# Antibody mutations against a HipA N-terminal subdomain 1 protein

The target is a HipA N-terminal subdomain 1 domain-containing protein from Kosmotogaceae.

Target sequence: MRKAVLYYRAEPDRKIPIGFLVFDGKHYSFEYDETALKNSETSSLIDILPFSRQTVTYSNKLFPFFSRRLPDKKRRDYHTILDRFGIRNNAELELLFVNNGRLPTDNFEITEIR

Starting antibody Fv, with VH and VL each numbered sequentially: VH: DVQLQESGPSLVKPSQTLSLTCSVTGDSVTNGPWSWIRKFPGNRLEYMGYVFGKRMRDYNPSLKSRISITRDTSKNQYYLDLNSVTTEDTATYYCANNNDDYWGQGTLVTVSA VL: DIVLTQSPATLSVTPGNSVSLSCRASQSIIFRVHWYQQKSHESPRLLIKYALILESGIPSRFRGRGRGTRFRLSINSVETEDFGMYFCQQSNSYPLTFGGGTKLEIK

The two are predicted to dock like this:
């Protein structure tokens, strides 16, 4: 079972937990952190995210919110990245975690619980 | 600057409950994960478990139902309760967020009659 | 549980020489190993995560390598502040486990 935290970087040195991504070997699940649901700073941010506020969201595939953070498979350096870390199959979670799922266009970060 | 500090008894009798507190400053205990890790005599480390949010807990199965890790957001603290201790639970106990590499200084707890 | 076997248990070295510490996993953990240093009377400190990634503020003389079941931590030109215990830790599966450690000591 793999577990990770979705954070929002409210400031360069301050991150706020938003929710939890879990993979049990077959299914992905996402659930918001209860504190984030009640926090005025993060509650409006949550309103624009594609996950249910009331229940755990399940999927057989990595949610698009997370998978869009992965390098494009058409990039020239895609296979170099895989080779650097020895990734052969089921690359999505491994690629997501090694760079914390960061995008230059938003302030989200994903950190595996290790 | 994030700082973690363990507090609690240094001596506990067998069959009692070991209760430790970790006080967190410079970050909110609502952030996480917040772990307990212990170091036995002979330098063996054991990951005991963590608390994160209302429902995220994973405990080392070797500790089974003896362990509970909880938090108090109003005090910005989290806790270890380890029931039915024996002399084999003698160790230095660390509170930590080992993901972000924040550790307390450790507290030695001796279990002895 | 995944067992991590570290060798040697103790490694004696003269400052300025280089060393390599071994961590072997009982099953494949791909690259999900992390290295910690613990000096006498101090808390553990993260050096390397995911086998290869050097933590911010850690000197470049530290280098991780390996994948699958065999991992190494190298220290180029050991300095006096490097002596102490070194632990590998795996995050491949629960429970999270540590290796038994390697003590790096002055020769």
């Amino acid at each position: 079972m793999r577990k990770a935290v979705l954070y929002y970087r409210a400031e360069p040195d301050r991150k706020i937990p938003i929710g939890f991504l879990v993979f049990d070997g077959k299914h992905y699940s996402f659930e918001y952190d209860e504190t984030a649901l009640k926090n005025s700073e993060t509650s409006s941010l949550i309103d624009i995210l594609p996950f249910s506020r009331q229940t755990v969201t399940y999927s057989n595939k990595l949610f698009p919110f997370f998978s869009r953070r992965l390098p494009d498979k058409k990039r020239r350096d895609y296979h170099t990245i895989l080779d650097r870390f020895g990734i052969r199959n089921n690359a999505e979670l491994e690629l997501l975690f090694v760079n914390n799922g960061r995008l230059p266009t938003d302030n989200f970060e994903i950190t595996e619980i290790r | 600057d994030v700082q973690l500090q363990e507090s609690g008894p240094s001596l506990v009798k067998p069959s009692q409950t070991l209760s430790l507190t970790c006080s967190v400053t410079g970050d909110s205990v609502t952030n996480g994960p917040w772990s307990w890790i212990r170091k036995f005599p002979g330098n063996r480390l054991e990951y005991m478990g963590y608390v994160f949010g209302k429902r995220m807990r994973d405990y080392n199965p070797s500790l089974k139902s003896r362990i509970s890790i909880t938090r108090d957001t109003s005090k910005n603290q989290y806790y270890l309760d380890l029931n039915s201790v024996t002399t084999e639970d003698t160790a230095t106990y660390y509170c930590a967020n080992n993901n972000d590499d924040y550790w307390g200084q450790g507290t030695l707890v001796t279990v002895s009659a | 549980d995944i067992v991590l076997t570290q060798s040697p248990a103790t490694l004696s070295v003269t400052p300025g020489n280089s060393v390599s510490l071994s961590c072997r996993a009982s099953q494949s953990i791909i690259f999900r190993v992390h290295w910690y240093q613990q000096k006498s009377h101090e808390s553990p400190r993260l050096l390397i995560k995911y086998a290869l990634i050097l933590e911010s503020g850690i000197p470049s003389r530290f280098r991780g390598r390996g994948r699958g079941t065999r991992f190494r931590l190298s220290i180029n030109s050991v300095e006096t502040e490097d002596f102490g215990m070194y632990f590998c830790q795996q995050s491949n599966s629960y429970p999270l486990t540590f290796g038994g450690g390697t003590k790096l000591e002055i020769k």

All structures and binding changes described here are computed predictions, not experimental observations.

## The heavy-chain loops

Round 1. In CDR-H1, VH N31 rests against target P17. Does VH N31R make the antibody less sticky toward the target?

Result: No, predicted binding is about the same, and the starting design remains the parent. The arginine lies against target K15, and its backbone hydrogen-bonds to Y7, apparently an even trade.

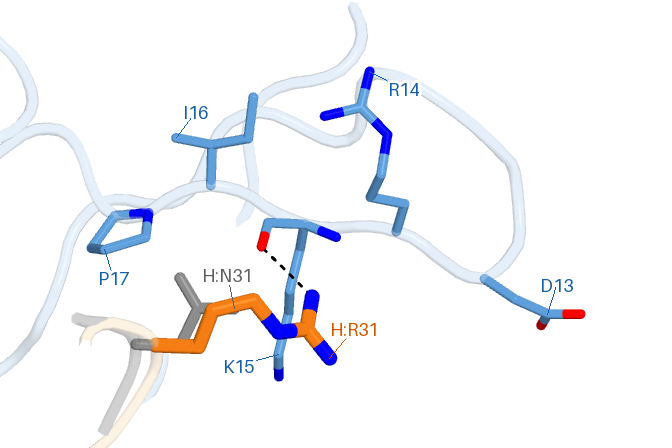
VH N31R, with the old side chain gray, the new one orange, and target residues including K15 and P17 blue. Here and below, any dashes link polar atoms that lie close in one sampled model; the text counts only contacts that most of the models share.

Round 2. VH Y50 in CDR-H2 touches target I113, while VH N98 in CDR-H3 hydrogen-bonds to target R114's backbone. Is VH Y50R + N98E favourable for binding?

Result: It is predicted to be strongly unfavourable, and the parent stays. No reliable bound arrangement emerges, so contacts cannot explain the loss.

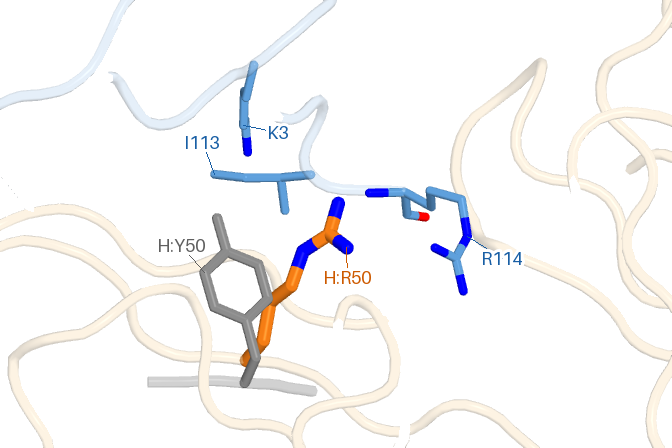
VH Y50R beside target K3, I113 and R114.

## The first and second loops of both chains

Round 3. In CDR-L1, VL F31 lies against target F85, I87, E94 and V98. What happens to affinity with VL F31I?

Result: Predicted affinity rises, making this the parent. Isoleucine keeps target I87 and E94, while VL Y50 gains contact with target F97 and V98. The smaller hydrophobic side chain may let the neighbouring loop settle closer.

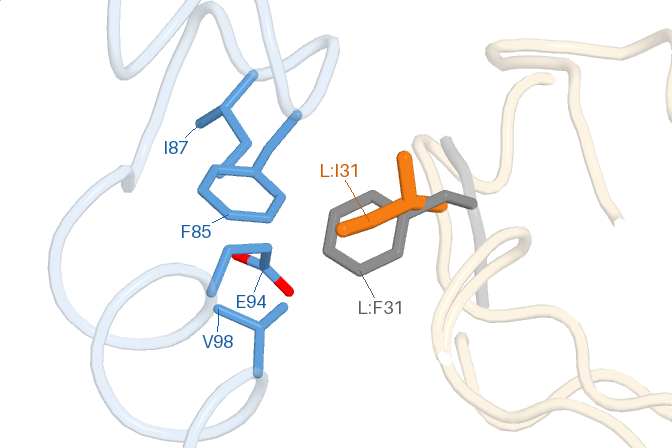
VL F31I with target F85, I87, E94 and V98.

Round 4. VH T30 grazes target P17 and T35, VH N31 touches target P17, and VL L52 in CDR-L2 meets target F85. Could VH T30L + VH N31S + VL L52F boost binding?

Result: No, modelled binding weakens, so the parent stays. Leucine and phenylalanine find no new partners, and serine trades target P17 for a backbone hydrogen bond to Y7. VH K54 also approaches target K38, possibly adding repulsion.

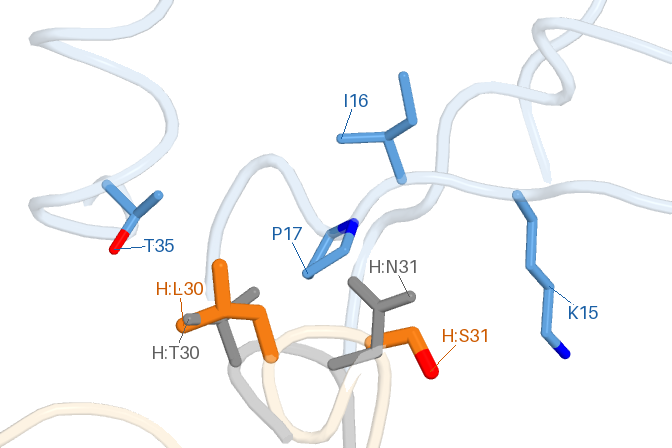
VH T30L + N31S near target K15, P17 and T35.

Round 5. VH R55 in CDR-H2 brushes target E31. VL R32 in CDR-L1 forms a salt bridge with target E94 but presses against the target's positive R2. Where does VH R55N + VL R32E land relative to the parent?

Result: Far below it in predicted binding, and it is dropped. The asparagine has no stable contact. The glutamate pairs with target R2 but sits near E94 and E112, probably exchanging one charge conflict for another.

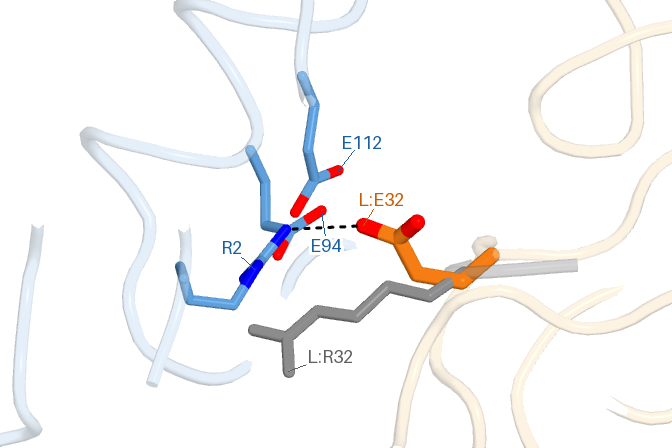
VL R32E with target R2, E94 and E112.

Round 6. VH G53 in CDR-H2 skims target D33, and VL R32 still contacts target R2 and E94. How does VH G53S + VL R32S affect complex formation?

Result: Complex formation is predicted to be favoured, and this becomes the parent. VH S53 only grazes target F20 and D33, while VL S32 hydrogen-bonds to target R2. VL I30 now touches target E94, and VL S91 hydrogen-bonds to target E112. A small, neutral residue plausibly suits these mixed charges, though neither mutation is tested alone.

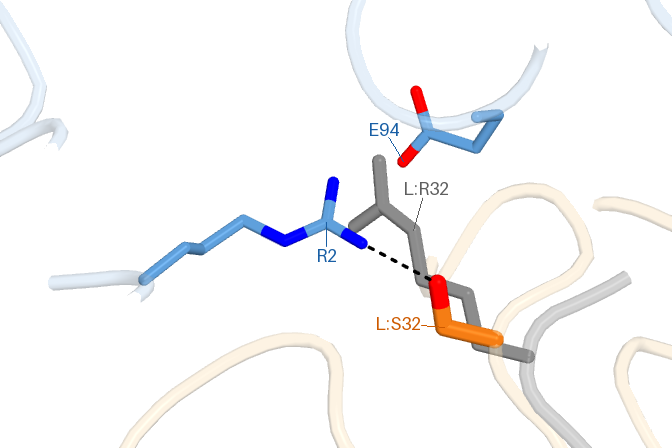
VL R32S beside target R2 and E94.

## Around target E112 and R114

Round 7. VH N31 contacts target Y7 and P17, and VL L52 touches target F85. In CDR-L3, VL S91 hydrogen-bonds to target E112 and lies against R114. Does VH N31T + VL L52I + VL S91I loosen the antibody's grip?

Result: Yes, predicted binding weakens, and the parent stays. Target Y7, F85 and R114 remain engaged, but threonine loses P17 and VL I91 loses the bond to target E112. Removing a hydroxyl beside that carboxylate may contribute.

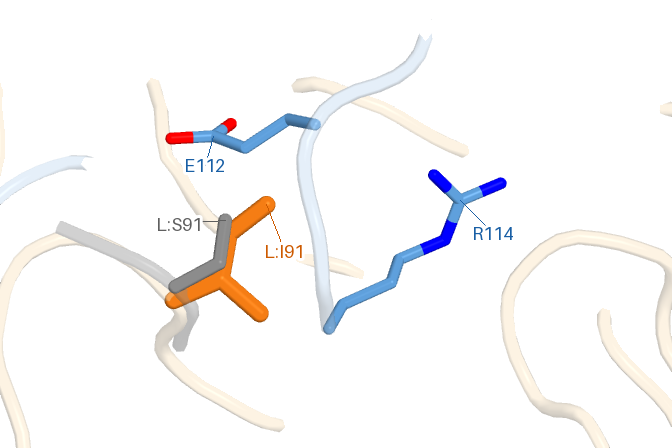
VL S91I beside target E112 and R114.

Round 8. VH N98 hydrogen-bonds to target R114, and VL S32 to target R2. VL I31 touches target G86, I87 and E94. Is VH N98R + VL I31F + VL S32R favourable or unfavourable?

Result: Strongly unfavourable in the prediction, so it is discarded. VH R98 keeps the bonds to target R114, but VL R32 again crowds target R2, and VH D58 loses its salt bridge to target K3. Reversing mutations from two earlier gains probably explains part of the drop.

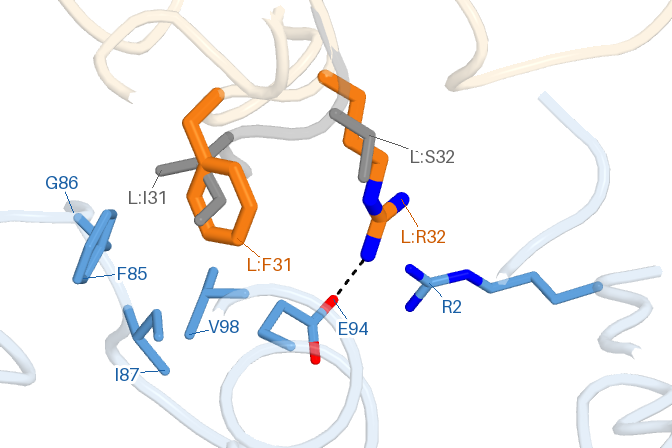
VL I31F + S32R with target R2, F85, I87, E94 and V98.

## The target's strands and helical patch

Round 9. VH D58 in CDR-H2 forms a salt bridge with target K3, and VL I31 touches target G86, I87 and E94. VL Y50 in CDR-L2 covers target F97 and V98 and hydrogen-bonds to E112. What happens to affinity with VH D58S + VL I31S + VL Y50K?

Result: Computed affinity falls sharply, and the parent stays. Both serines make only faint contact, while lysine pairs with target E112 but approaches R2. That new salt bridge seems insufficient to replace the old one and the lost hydrophobic contacts.

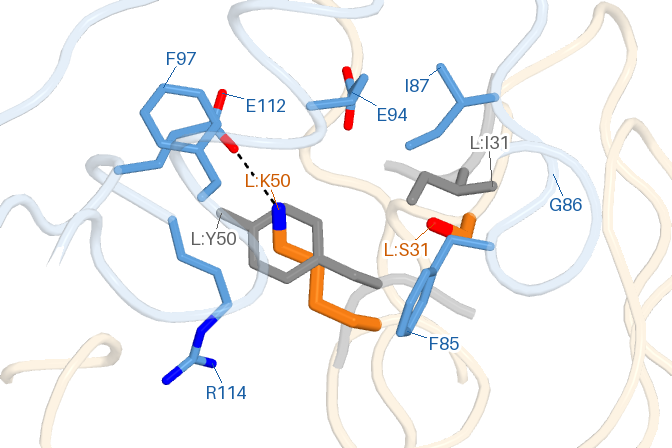
VL I31S + Y50K with target F85, I87, E94, F97 and E112.

Round 10. VH N31 contacts target Y7 and P17, and VH R55 forms a salt bridge with target E31. Could VH N31Q + R55L strengthen binding?

Result: No, binding is expected to weaken, and the pair is dropped. Glutamine keeps the backbone bond to target Y7 but loses P17. Leucine cannot pair with target E31's charge, a likely cost.

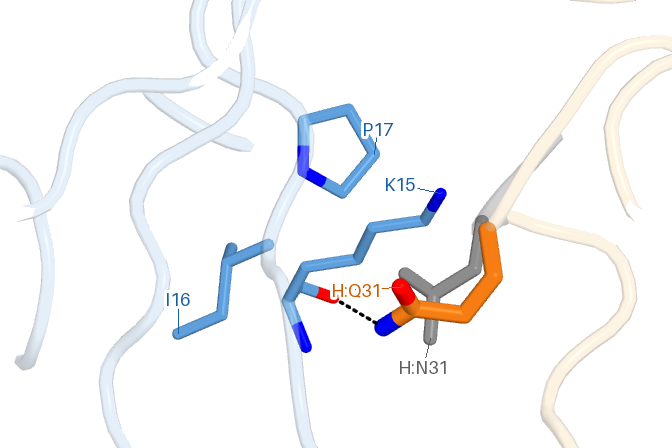
VH N31Q near target K15, I16 and P17.

## The two ends of the target sequence

Round 11. VH N98 hydrogen-bonds to target R114. Where does VH N98L land relative to the parent?

Result: On par in predicted binding, so the parent is kept. Leucine and VH Y47 now rest against target R114, while the positive VL K49 loses contact with it. These shifts may offset the lost hydrogen bonds.

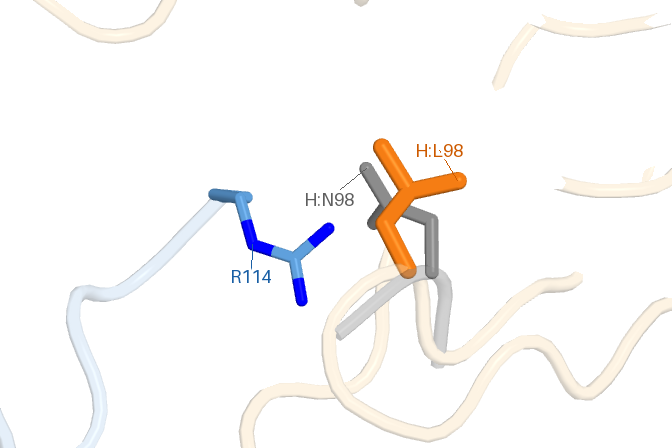
VH N98L beside target R114.

Round 12. VH Y50 touches target I113, VL L52 touches target F85, and VL N92 in CDR-L3 grazes target R2 and E94. How does VH Y50F + VL L52S + VL N92G affect complex formation?

Result: It is predicted to be favoured, giving a new parent. Phenylalanine keeps target I113, while serine and glycine merely brush R84 and R2, respectively. VH R57 gains a backbone hydrogen bond to target K3, VL I30 reaches target A91, and VL I31 reaches target F85. The loops may seat better, but no single mutation can be credited.

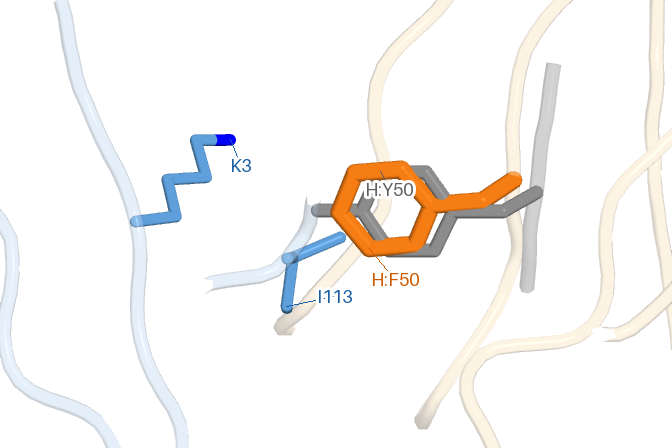
VH Y50F beside target K3 and I113.

Round 13. VH R55 pairs with target E31. In CDR-L3, VL Y94 lies along target M1, R2 and K3 and hydrogen-bonds to the backbones of M1 and I113. Does VH R55H + VL Y94I make the antibody less sticky?

Result: No, modelled binding is about level, and the parent stays. Histidine loses the salt bridge, and isoleucine retains only target M1 and K3. The contacts do not explain why these losses cost so little.

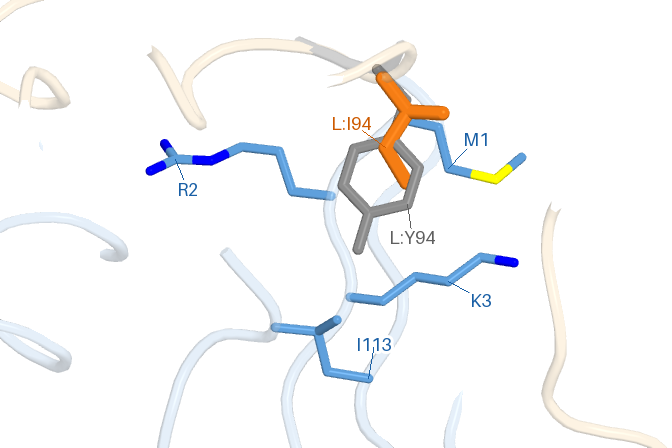
VL Y94I with target M1, R2, K3 and I113.

Round 14. The backbone of VH R57 in CDR-H2 bonds to target K3, and VH D100 in CDR-H3 skims target K15. VL S32 hydrogen-bonds to target R2 and E94. Is VH R57K + VH D100S + VL S32F favourable for binding?

Result: It is predicted to be highly unfavourable and is discarded. Lysine only grazes target K3, and serine has no lasting contact. Phenylalanine meets target R2, E94 and F97 without the hydrogen bonds, so its nonpolar bulk may be part of the problem.

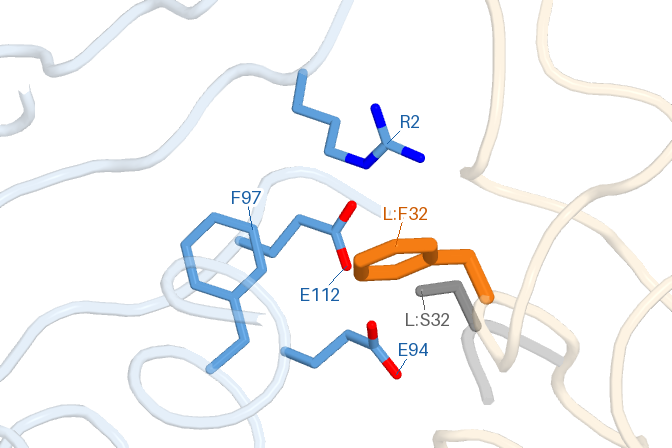
VL S32F with target R2, E94, F97 and E112.

Round 15. In CDR-H2, VH F50 touches target I113, and VH F52 covers target V5, P17 and F20. In CDR-H3, VH N99 hydrogen-bonds to the backbones of target E112 and R114. What happens to affinity with VH F50Y + F52T + N99D?

Result: Predicted affinity falls steeply, and the parent stays. The antibody docks differently: tyrosine and threonine lack stable contacts, and aspartate just brushes target R75. Losing an aromatic anchor while adding charge at a backbone-binding position may unseat it.

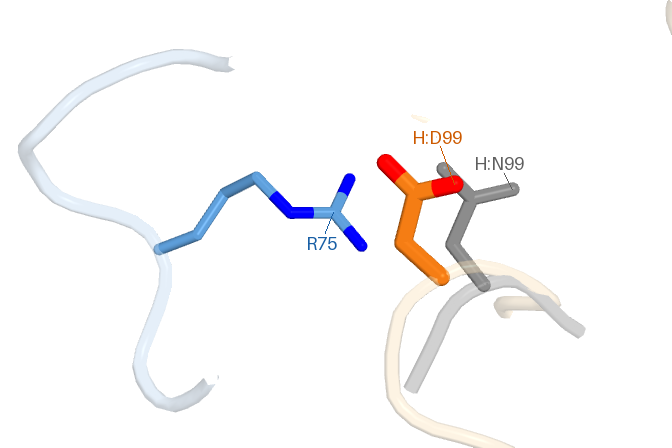
VH N99D near target R75, with the parent overlaid on the new pose.

## The whole interface

The best design comes from round 12 and is predicted to bind far better than the start. It carries VH Y50F + G53S and VL F31I + R32S + L52S + N92G.

Final sequence: VH: DVQLQESGPSLVKPSQTLSLTCSVTGDSVTNGPWSWIRKFPGNRLEYMGFVFSKRMRDYNPSLKSRISITRDTSKNQYYLDLNSVTTEDTATYYCANNNDDYWGQGTLVTVSA VL: DIVLTQSPATLSVTPGNSVSLSCRASQSIIISVHWYQQKSHESPRLLIKYASILESGIPSRFRGRGRGTRFRLSINSVETEDFGMYFCQQSGSYPLTFGGGTKLEIK

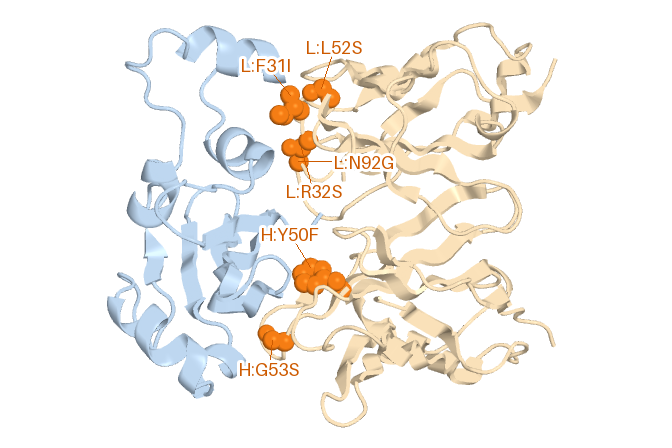
The final complex, with the target pale blue, the antibody pale orange, and side chains that differ from the start as orange spheres.

The predictions favour hydrophobic cover in three places: VH F52 over target V5, P17 and F20; VH F50 against target I113; and VL I31 and Y50 across target F85, I87, F97 and V98. Isoleucine in place of phenylalanine at VL 31 is the only gain traced to a single mutation.

They also favour neutral hydrogen-bonding residues: VL S32 at target R2 and E94, VL S91 at target E112, and VH N99 along the backbone of target E112 and R114. An acidic VH D58 complements target K3.

Judging from combined mutations, the changes to avoid are charge or bulk at VL 32, positive charge at position 50 of either chain, and disrupting VH F52 and N99 together.